The target was Spore-associated protein A from Streptosporangiales.

Target sequence: MRSKRMTAAGAAAVTAASVLTLGAPPANAAGPCGAGYSRIDVYNIGDSFKVGSIELYYNSSNGKNCALTYGTDPGVAGWKQIIMYATDGSTVSVHDDGAYKYYAGPVYLEAKGKCLNLTGGIFSSRSYYRNVKKVHCG

Starting nanobody binder, numbered sequentially along the chain: QVQLQESGGGLVQPGGSLRLSCAASGSTSGIFDMGWYRQAPGKQRELVAAIFRGGRTYYADSVKGRFTISRDNAKNTVYLQMNSLKPEDTAVYYCTAYDKFDMTEYWGQGTQVTVSS

Backbone model:
């Protein structure tokens, strides 16, 4: 079973003066989408209880959006899904799905001048979809 | 809109086999995932098997090795081959499909599978 884990910190330890999480640089420099991306939104997945979240990132230097779906129960494998596409009738979509421990994605899409649709899926004894329509139009 | 029609349910003895089919009709170009849930009396509905956009499949532990999901993309039809059936497989089986364009999970009306000794 393929395991995707948030080991962006997952390179070697950076020691001593700045013990970063698992040798990761500060979160501002190297989040789950890589350098230059800042988190611009978070969307919860679940009914009465949160079972996961969609995180949306943006890099103003290259104009790309980046998205992931996280579970709330790190280390527990389960099927996870992230889908992202532009709302303007574009057929371009990016997606990732699988039996992941931590998250689906990251997936990347340039949508300058367009709005985004996002779907995050968490699949266990039932399916949980979070649908996010027509956001971040610009 | 998408409509789902299940077929292939019925009564079968333990150890037997059934093949469920689910055909999607209507505006099907956005269908991303298809799958099967089941619900036995007094139990919560559970995901049995799914086939996702990239062709990857999921199976509940209780059916691995006995059930096989497959998909005919040209016909927008998903199949569930159920072998070595047990009484605990008795349930109403529901076909599902997720359409990414209208962001909707569609459900069939269900088909009864009864495994009776």
């Amino acid at each position: 079973m393929r395991s995707k884990r948030m080991t962006a910190a997952g390179a070697a330890a950076v020691t001593a003066a700045s013990v970063l999480t698992l040798g990761a640089p500060p979160a501002n420099a190297a989040g789950p989408c890589g350098a230059g991306y800042s988190r611009i939104d978070v969307y919860n997945i679940g009914d009465s209880f949160k079972v996961g979240s969609i995180e949306l990132y943006y890099n103003s230097s290259n104009g790309k959006n980046c998205a992931l779906t996280y579970g709330t129960d790190p280390g527990v494998a389960g099927w996870k899904q992230i889908i992202m596409y532009a709302t303007d009738g574009s057929t371009v979509s990016v997606h990732d799905d699988g039996a992941y421990k931590y998250y689906a994605g990251p997936v990347y899409l340039e949508a300058k001048g367009k709005c985004l649709n996002l779907t995050g899926g968490i699949f266990s004894s039932r399916s949980y979809y979070r649908n996010v329509k027509k956001v971040h139009c610009g | 809109q998408v409509q789902l029609q299940e077929s292939g349910g019925g009564l079968v003895q333990p150890g037997g086999s059934l093949r469920l089919s689910c055909a999607a009709s209507g505006s099907t170009s956005g269908i991303f995932d298809m799958g099967w849930y089941r619900q036995a009396p007094g139990k919560q509905r559970e995901l049995v098997a799914a086939i996702f956009r990239g062709g990857r499949t999921y199976y509940a532990d209780s059916v691995k090795g006995r059930f096989t999901i497959s998909r005919d993309n040209a016909k927008n039809t998903v199949y569930l081959q159920m072998n070595s059936l047990k009484p605990e497989d008795t349930a109403v089986y529901y076909c599902t499909a997720y359409d990414k364009f209208d962001m909707t999970e569609y459900w069939g009306q269900g088909t009864q599978v009864t495994v009776s000794s």

All structures and binding outcomes described here were computational predictions, not experimental measurements.

The predicted effect of changing binder Glu105 to Thr, in CDR3, was strongly unfavorable. The glutamate had hydrogen-bonded to target Ser127 and rested against Tyr129. The shorter threonine may have been unable to reach them, although the mutant gave no reliable pose in which to check this.

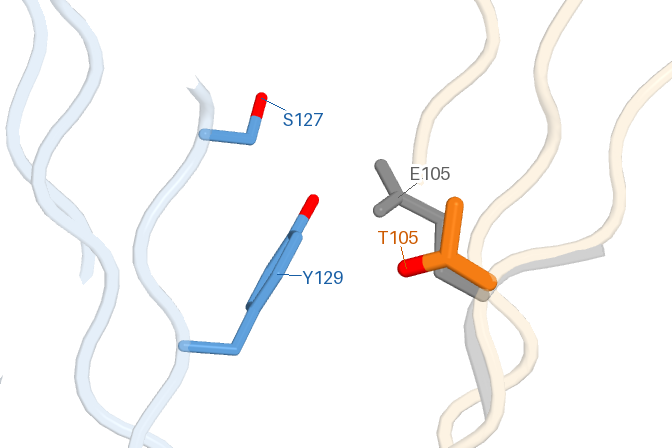
Glu105 to Thr beside target Ser127 and Tyr129, with the old side chain gray, the new one orange and target residues blue. These views use one predicted model apiece and draw its polar contacts as dashes; the description keeps to bonds found in a majority of the models.

With Lys100 to Gln, also in CDR3, predicted affinity improved, and this mutant became the template, the design on which further substitutions were made. Both residues hydrogen-bonded to target Ser93 and, through the backbone, to Tyr85, while binder Phe52 gained contact with target Gln81. A neutral amide may have been easier to accommodate than a charge.

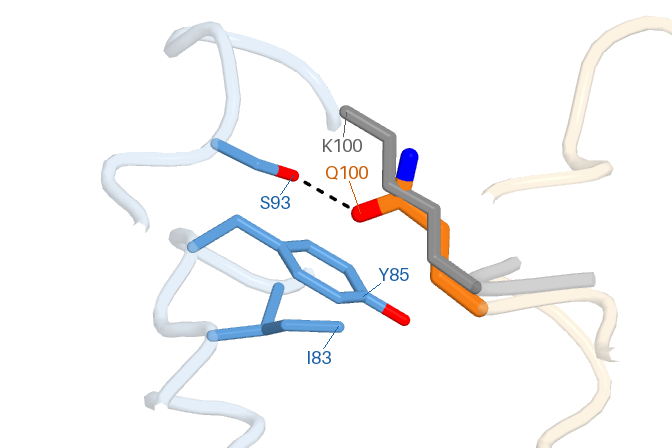
Lys100 to Gln beside target Ile83, Tyr85 and Ser93.

The binder with Gln100 to Leu was expected to bind far less avidly than the template. No dependable complex emerged. Leucine cannot reproduce the side-chain hydrogen bond to target Ser93, which suggested a need for polarity here.

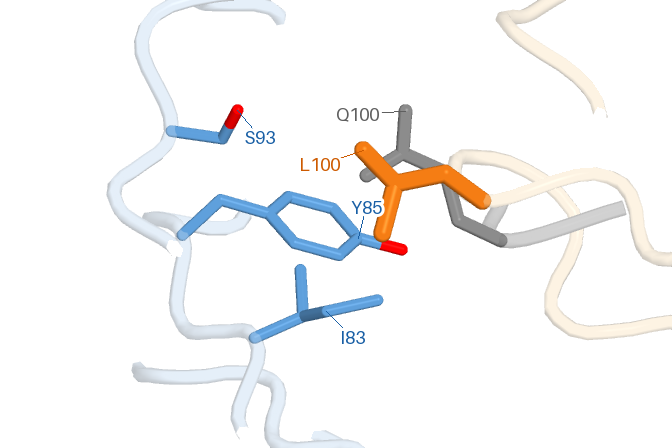
Gln100 to Leu beside target Ile83, Tyr85 and Ser93.

In the modelled complex, the CDR3 mutant Met103 to Asp bound much less favorably than the template. Methionine had lain against target Asn117, Asn131 and Lys133, with a backbone hydrogen bond to Asn131; aspartate merely touched Asn131. Binder Gln100 and Phe101 gained backbone bonds to target Lys133, but the bonds from binder Tyr98 to target Thr119 and binder Gln100 to target Ser93 disappeared. A short, charged side chain apparently failed to hold the loop in place.

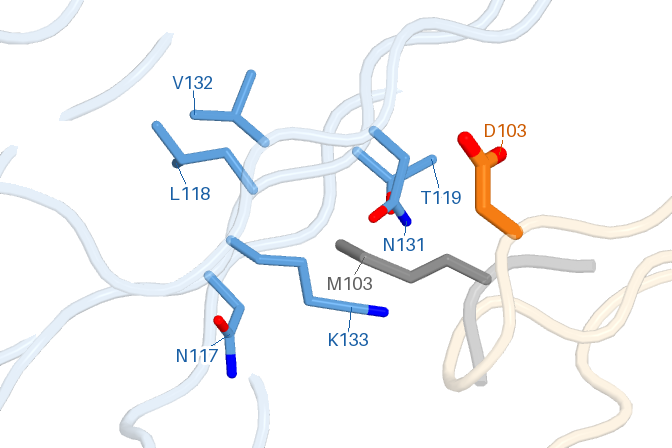
Met103 to Asp beside target Asn117, Asn131 and Lys133.

For Phe32 to Pro, in CDR1, the computed verdict was a large loss. The phenyl ring had covered target Ile83 and His95, and the mutant could not be placed with confidence. Proline probably gave up that coverage and may also have distorted the loop.

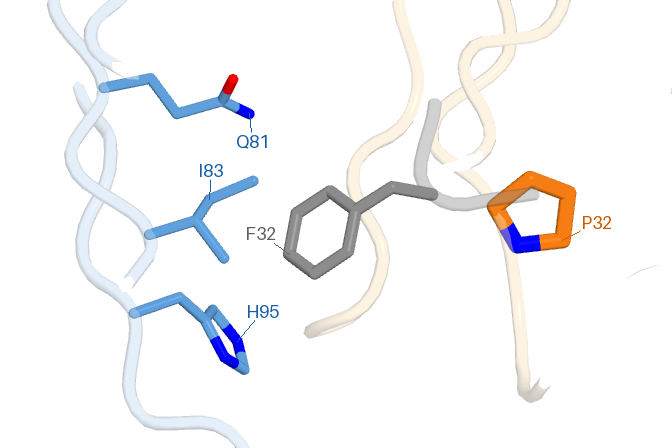
Phe32 to Pro beside target Gln81, Ile83 and His95.

The neighboring substitution, Asp33 to Asn, had a favorable predicted effect and was carried into the template. Both side chains hydrogen-bonded to target Gln81 and Tyr129, so the contacts did not explain the gain. Plausibly, the amide served the same partners without the cost of stripping water from a carboxylate.

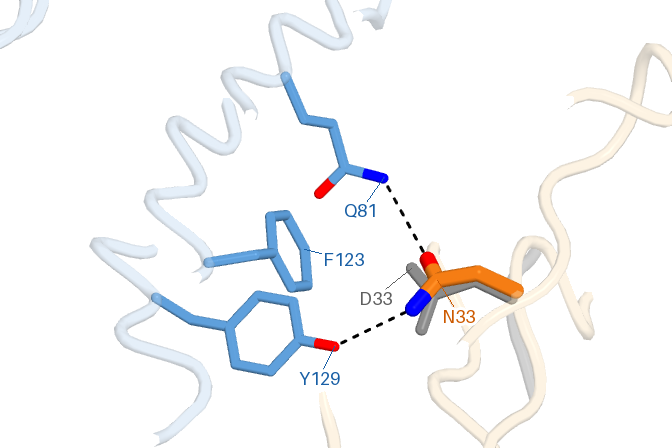
Asp33 to Asn beside target Gln81, Phe123 and Tyr129.

With Phe32 to Asp, predicted affinity stayed near that of the template, which kept phenylalanine. Aspartate retained contact with target Ile83, hydrogen-bonded to Gln81 instead of simply resting on it, and left His95. Binder Arg53 moved against that histidine, while binder Asn33 lost its bond to target Gln81. These exchanges seemed to cancel, so a ring was not indispensable.

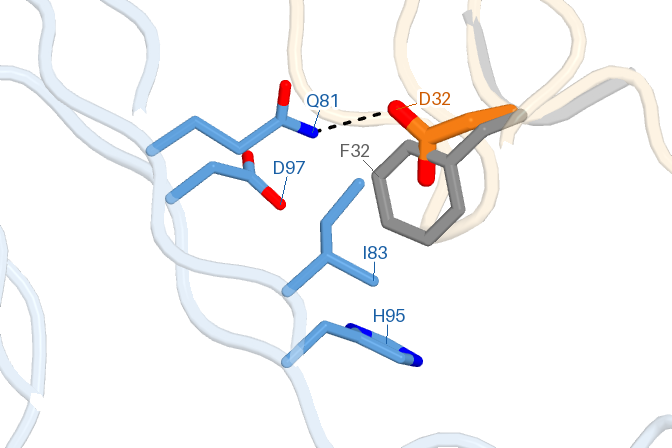
Phe32 to Asp beside target Gln81, Ile83 and His95.

The Phe32 to Tyr mutant was expected to bind more avidly, and it became the template. Tyrosine preserved the packing on target Gln81, Ile83 and His95, extended it to Asp97, and hydrogen-bonded to His95 and Asp97. Binder Arg53 also met target His95, and binder Phe101 met target Val92. The hydroxyl likely helped by engaging the polar edge of the patch without sacrificing the ring.

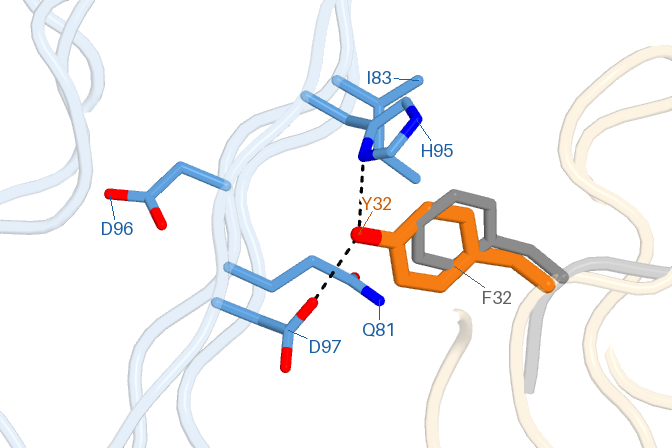
Phe32 to Tyr beside target Gln81, Ile83, His95 and Asp97.

Modelled with Met103 to Phe, the binder bound about as favorably as the template, and methionine stayed. The ring kept the contacts with target Asn117, Asn131 and Lys133 and the backbone bond to Asn131, although binder Phe101 withdrew from target Val92. Set against the aspartate result, this suggested a preference for nonpolar bulk of no particular shape.

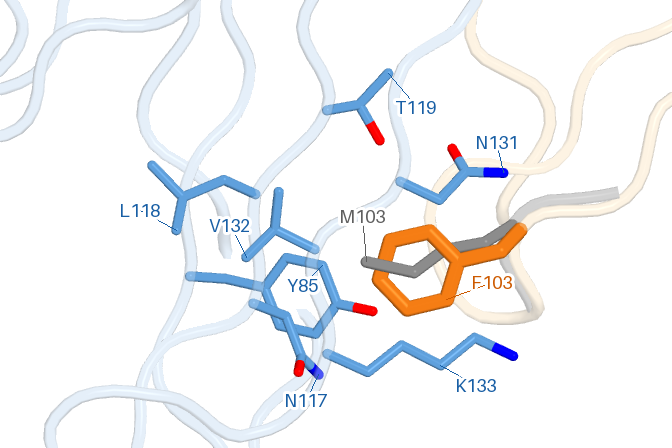
Met103 to Phe beside target Asn117, Asn131 and Lys133.

Tyr32 to Arg was computed to be a loss. Arginine still touched target Ile83 and hydrogen-bonded to His95, but abandoned Gln81 and Asp97, forming no salt bridge despite its charge. Binder Phe52 and Arg56 picked up packing on target Gln81 and Asp97, respectively, while the contacts that binder Arg53 and Phe101 had gained with tyrosine vanished. The flexible chain probably fitted the patch less closely.

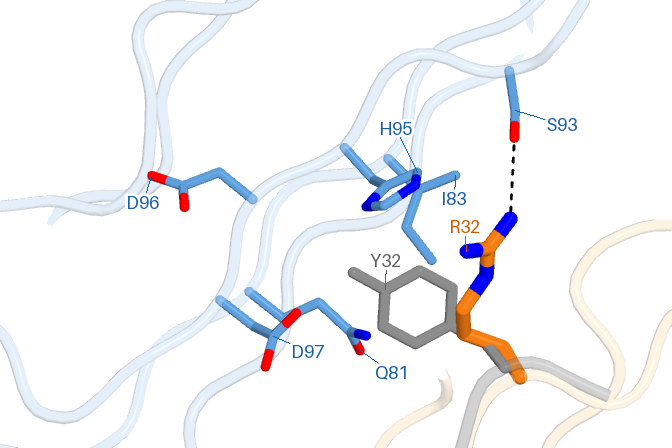
Tyr32 to Arg beside target Gln81, Ile83, His95 and Asp97.

The predicted effect of Asn33 to Trp was strongly unfavorable. The indole lay against target Phe123 and Tyr129 and kept a hydrogen bond to Tyr129, but lost the one to Gln81. Although binder Glu105 gained a bond to target Tyr129, binder Arg53, Tyr58 and Phe101 lost packing on target His95, Ser124 and Val92, respectively. Such scattered losses suggested that the bulky ring had shifted the binder.

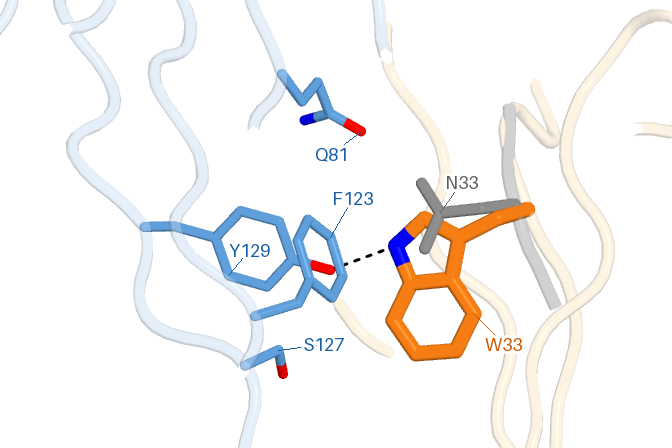
Asn33 to Trp beside target Gln81, Phe123 and Tyr129.

With Arg53 to Tyr, in CDR2, predicted affinity was essentially retained, and the template was unchanged. Either side chain leaned on target His95, a contact that apparently did not depend on charge.

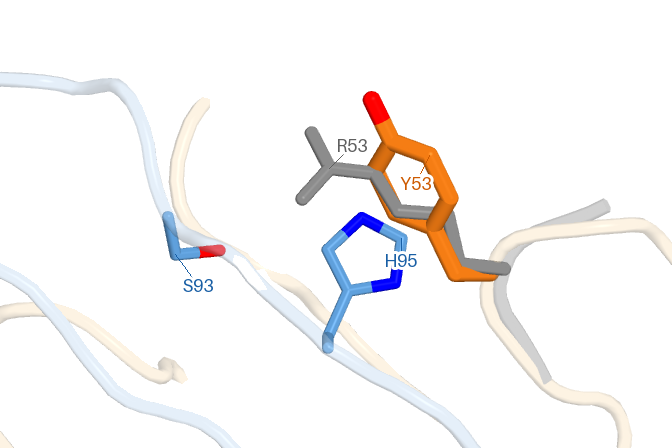
Arg53 to Tyr beside target Ser93 and His95.

The binder with Phe52 to Tyr, also in CDR2, was expected to bind less avidly than the template. Both rings sat against target Trp79, Asp97 and Phe123, leaving no visible cause. The hydroxyl found no hydrogen-bond partner on the target and may have been costly to bury beside its aromatic residues.

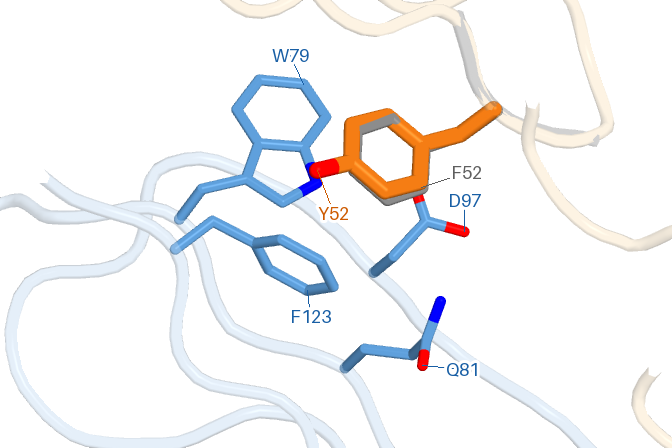
Phe52 to Tyr beside target Trp79, Asp97 and Phe123.

In the modelled complex, the Gln100 to Ile mutant bound less favorably than the template. Isoleucine kept the packing on target Ile83 that glutamine now showed, and the backbone bond to Tyr85, but lost the bond to Ser93. Binder Phe101 also parted from target Thr91 and Val92, and binder Arg53 from target His95. Like leucine, it pointed to the value of a polar tip.

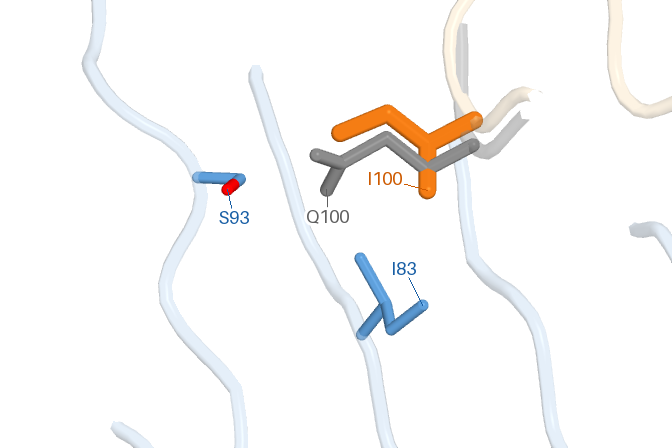
Gln100 to Ile beside target Ile83 and Ser93.

For Tyr58 to Gln, in CDR2, the computed verdict was neutral, and tyrosine remained. The ring had touched target Trp79, Phe123 and Ser124 and hydrogen-bonded to the Ser124 backbone. Glutamine kept the Trp79 contact and bonded to the Phe123 backbone instead, apparently an adequate exchange.

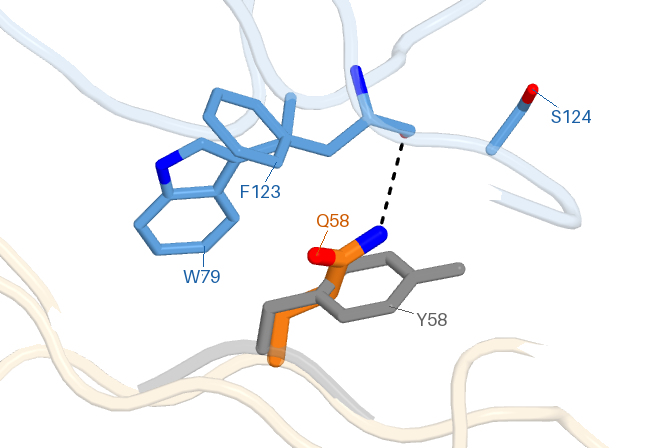
Tyr58 to Gln beside target Trp79, Phe123 and Ser124.

Tyr98 to Phe, in CDR3, had no appreciable predicted effect and was not adopted. Removing the hydroxyl eliminated hydrogen bonds to target Thr119 and Asn131, but the ring still rested on Thr119 and Tyr129. Packing thus seemed to matter more than those bonds.

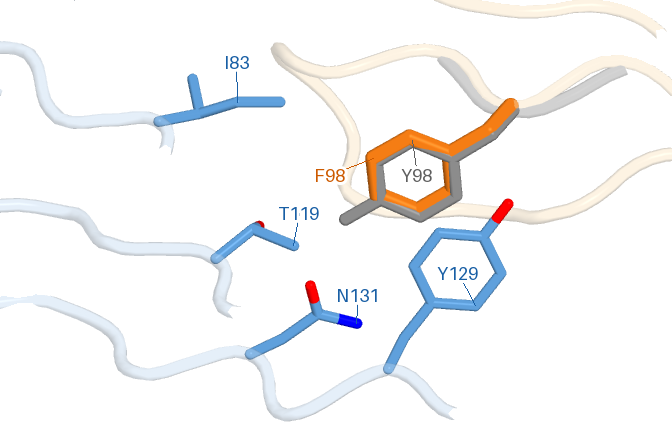
Tyr98 to Phe beside target Thr119, Tyr129 and Asn131.

The best design combined Lys100 to Gln, Asp33 to Asn and Phe32 to Tyr. It ranked far above the starting nanobody in predicted binding, with a confidently modelled interface.

Final sequence: QVQLQESGGGLVQPGGSLRLSCAASGSTSGIYNMGWYRQAPGKQRELVAAIFRGGRTYYADSVKGRFTISRDNAKNTVYLQMNSLKPEDTAVYYCTAYDQFDMTEYWGQGTQVTVSS

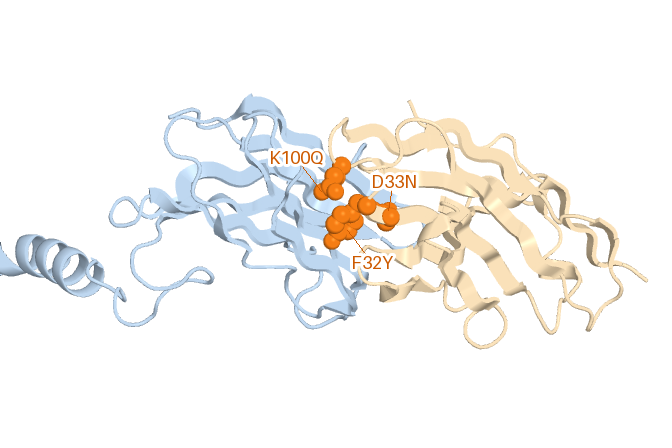
The final complex, with the target pale blue, the binder pale orange and the side chains changed from the start as orange spheres.

Against this target, the predictions favored nonpolar coverage of its strands combined with well-placed neutral polar groups. At binder position 32 they preferred tyrosine, spanning target Gln81, Ile83, His95 and Asp97. Position 33 called for a small amide bonding to target Gln81 and Tyr129, and position 100 for glutamine reaching target Ser93. They also favored phenylalanine at 52 against target Trp79 and Phe123, a large nonpolar residue at 103 over target Asn117, Asn131 and Lys133, and glutamate at 105 near target Tyr129. Positions 53, 58 and 98 tolerated the alternatives tried, with packing on target His95, Trp79 and Tyr129, respectively, preserved. Binder Tyr37, Leu47, Arg56 and Phe101 also contacted the target but were never varied.

The predictions argued against proline or arginine at binder position 32, tryptophan at 33, an added hydroxyl at 52, branched hydrocarbon side chains at 100, aspartate at 103 and threonine at 105.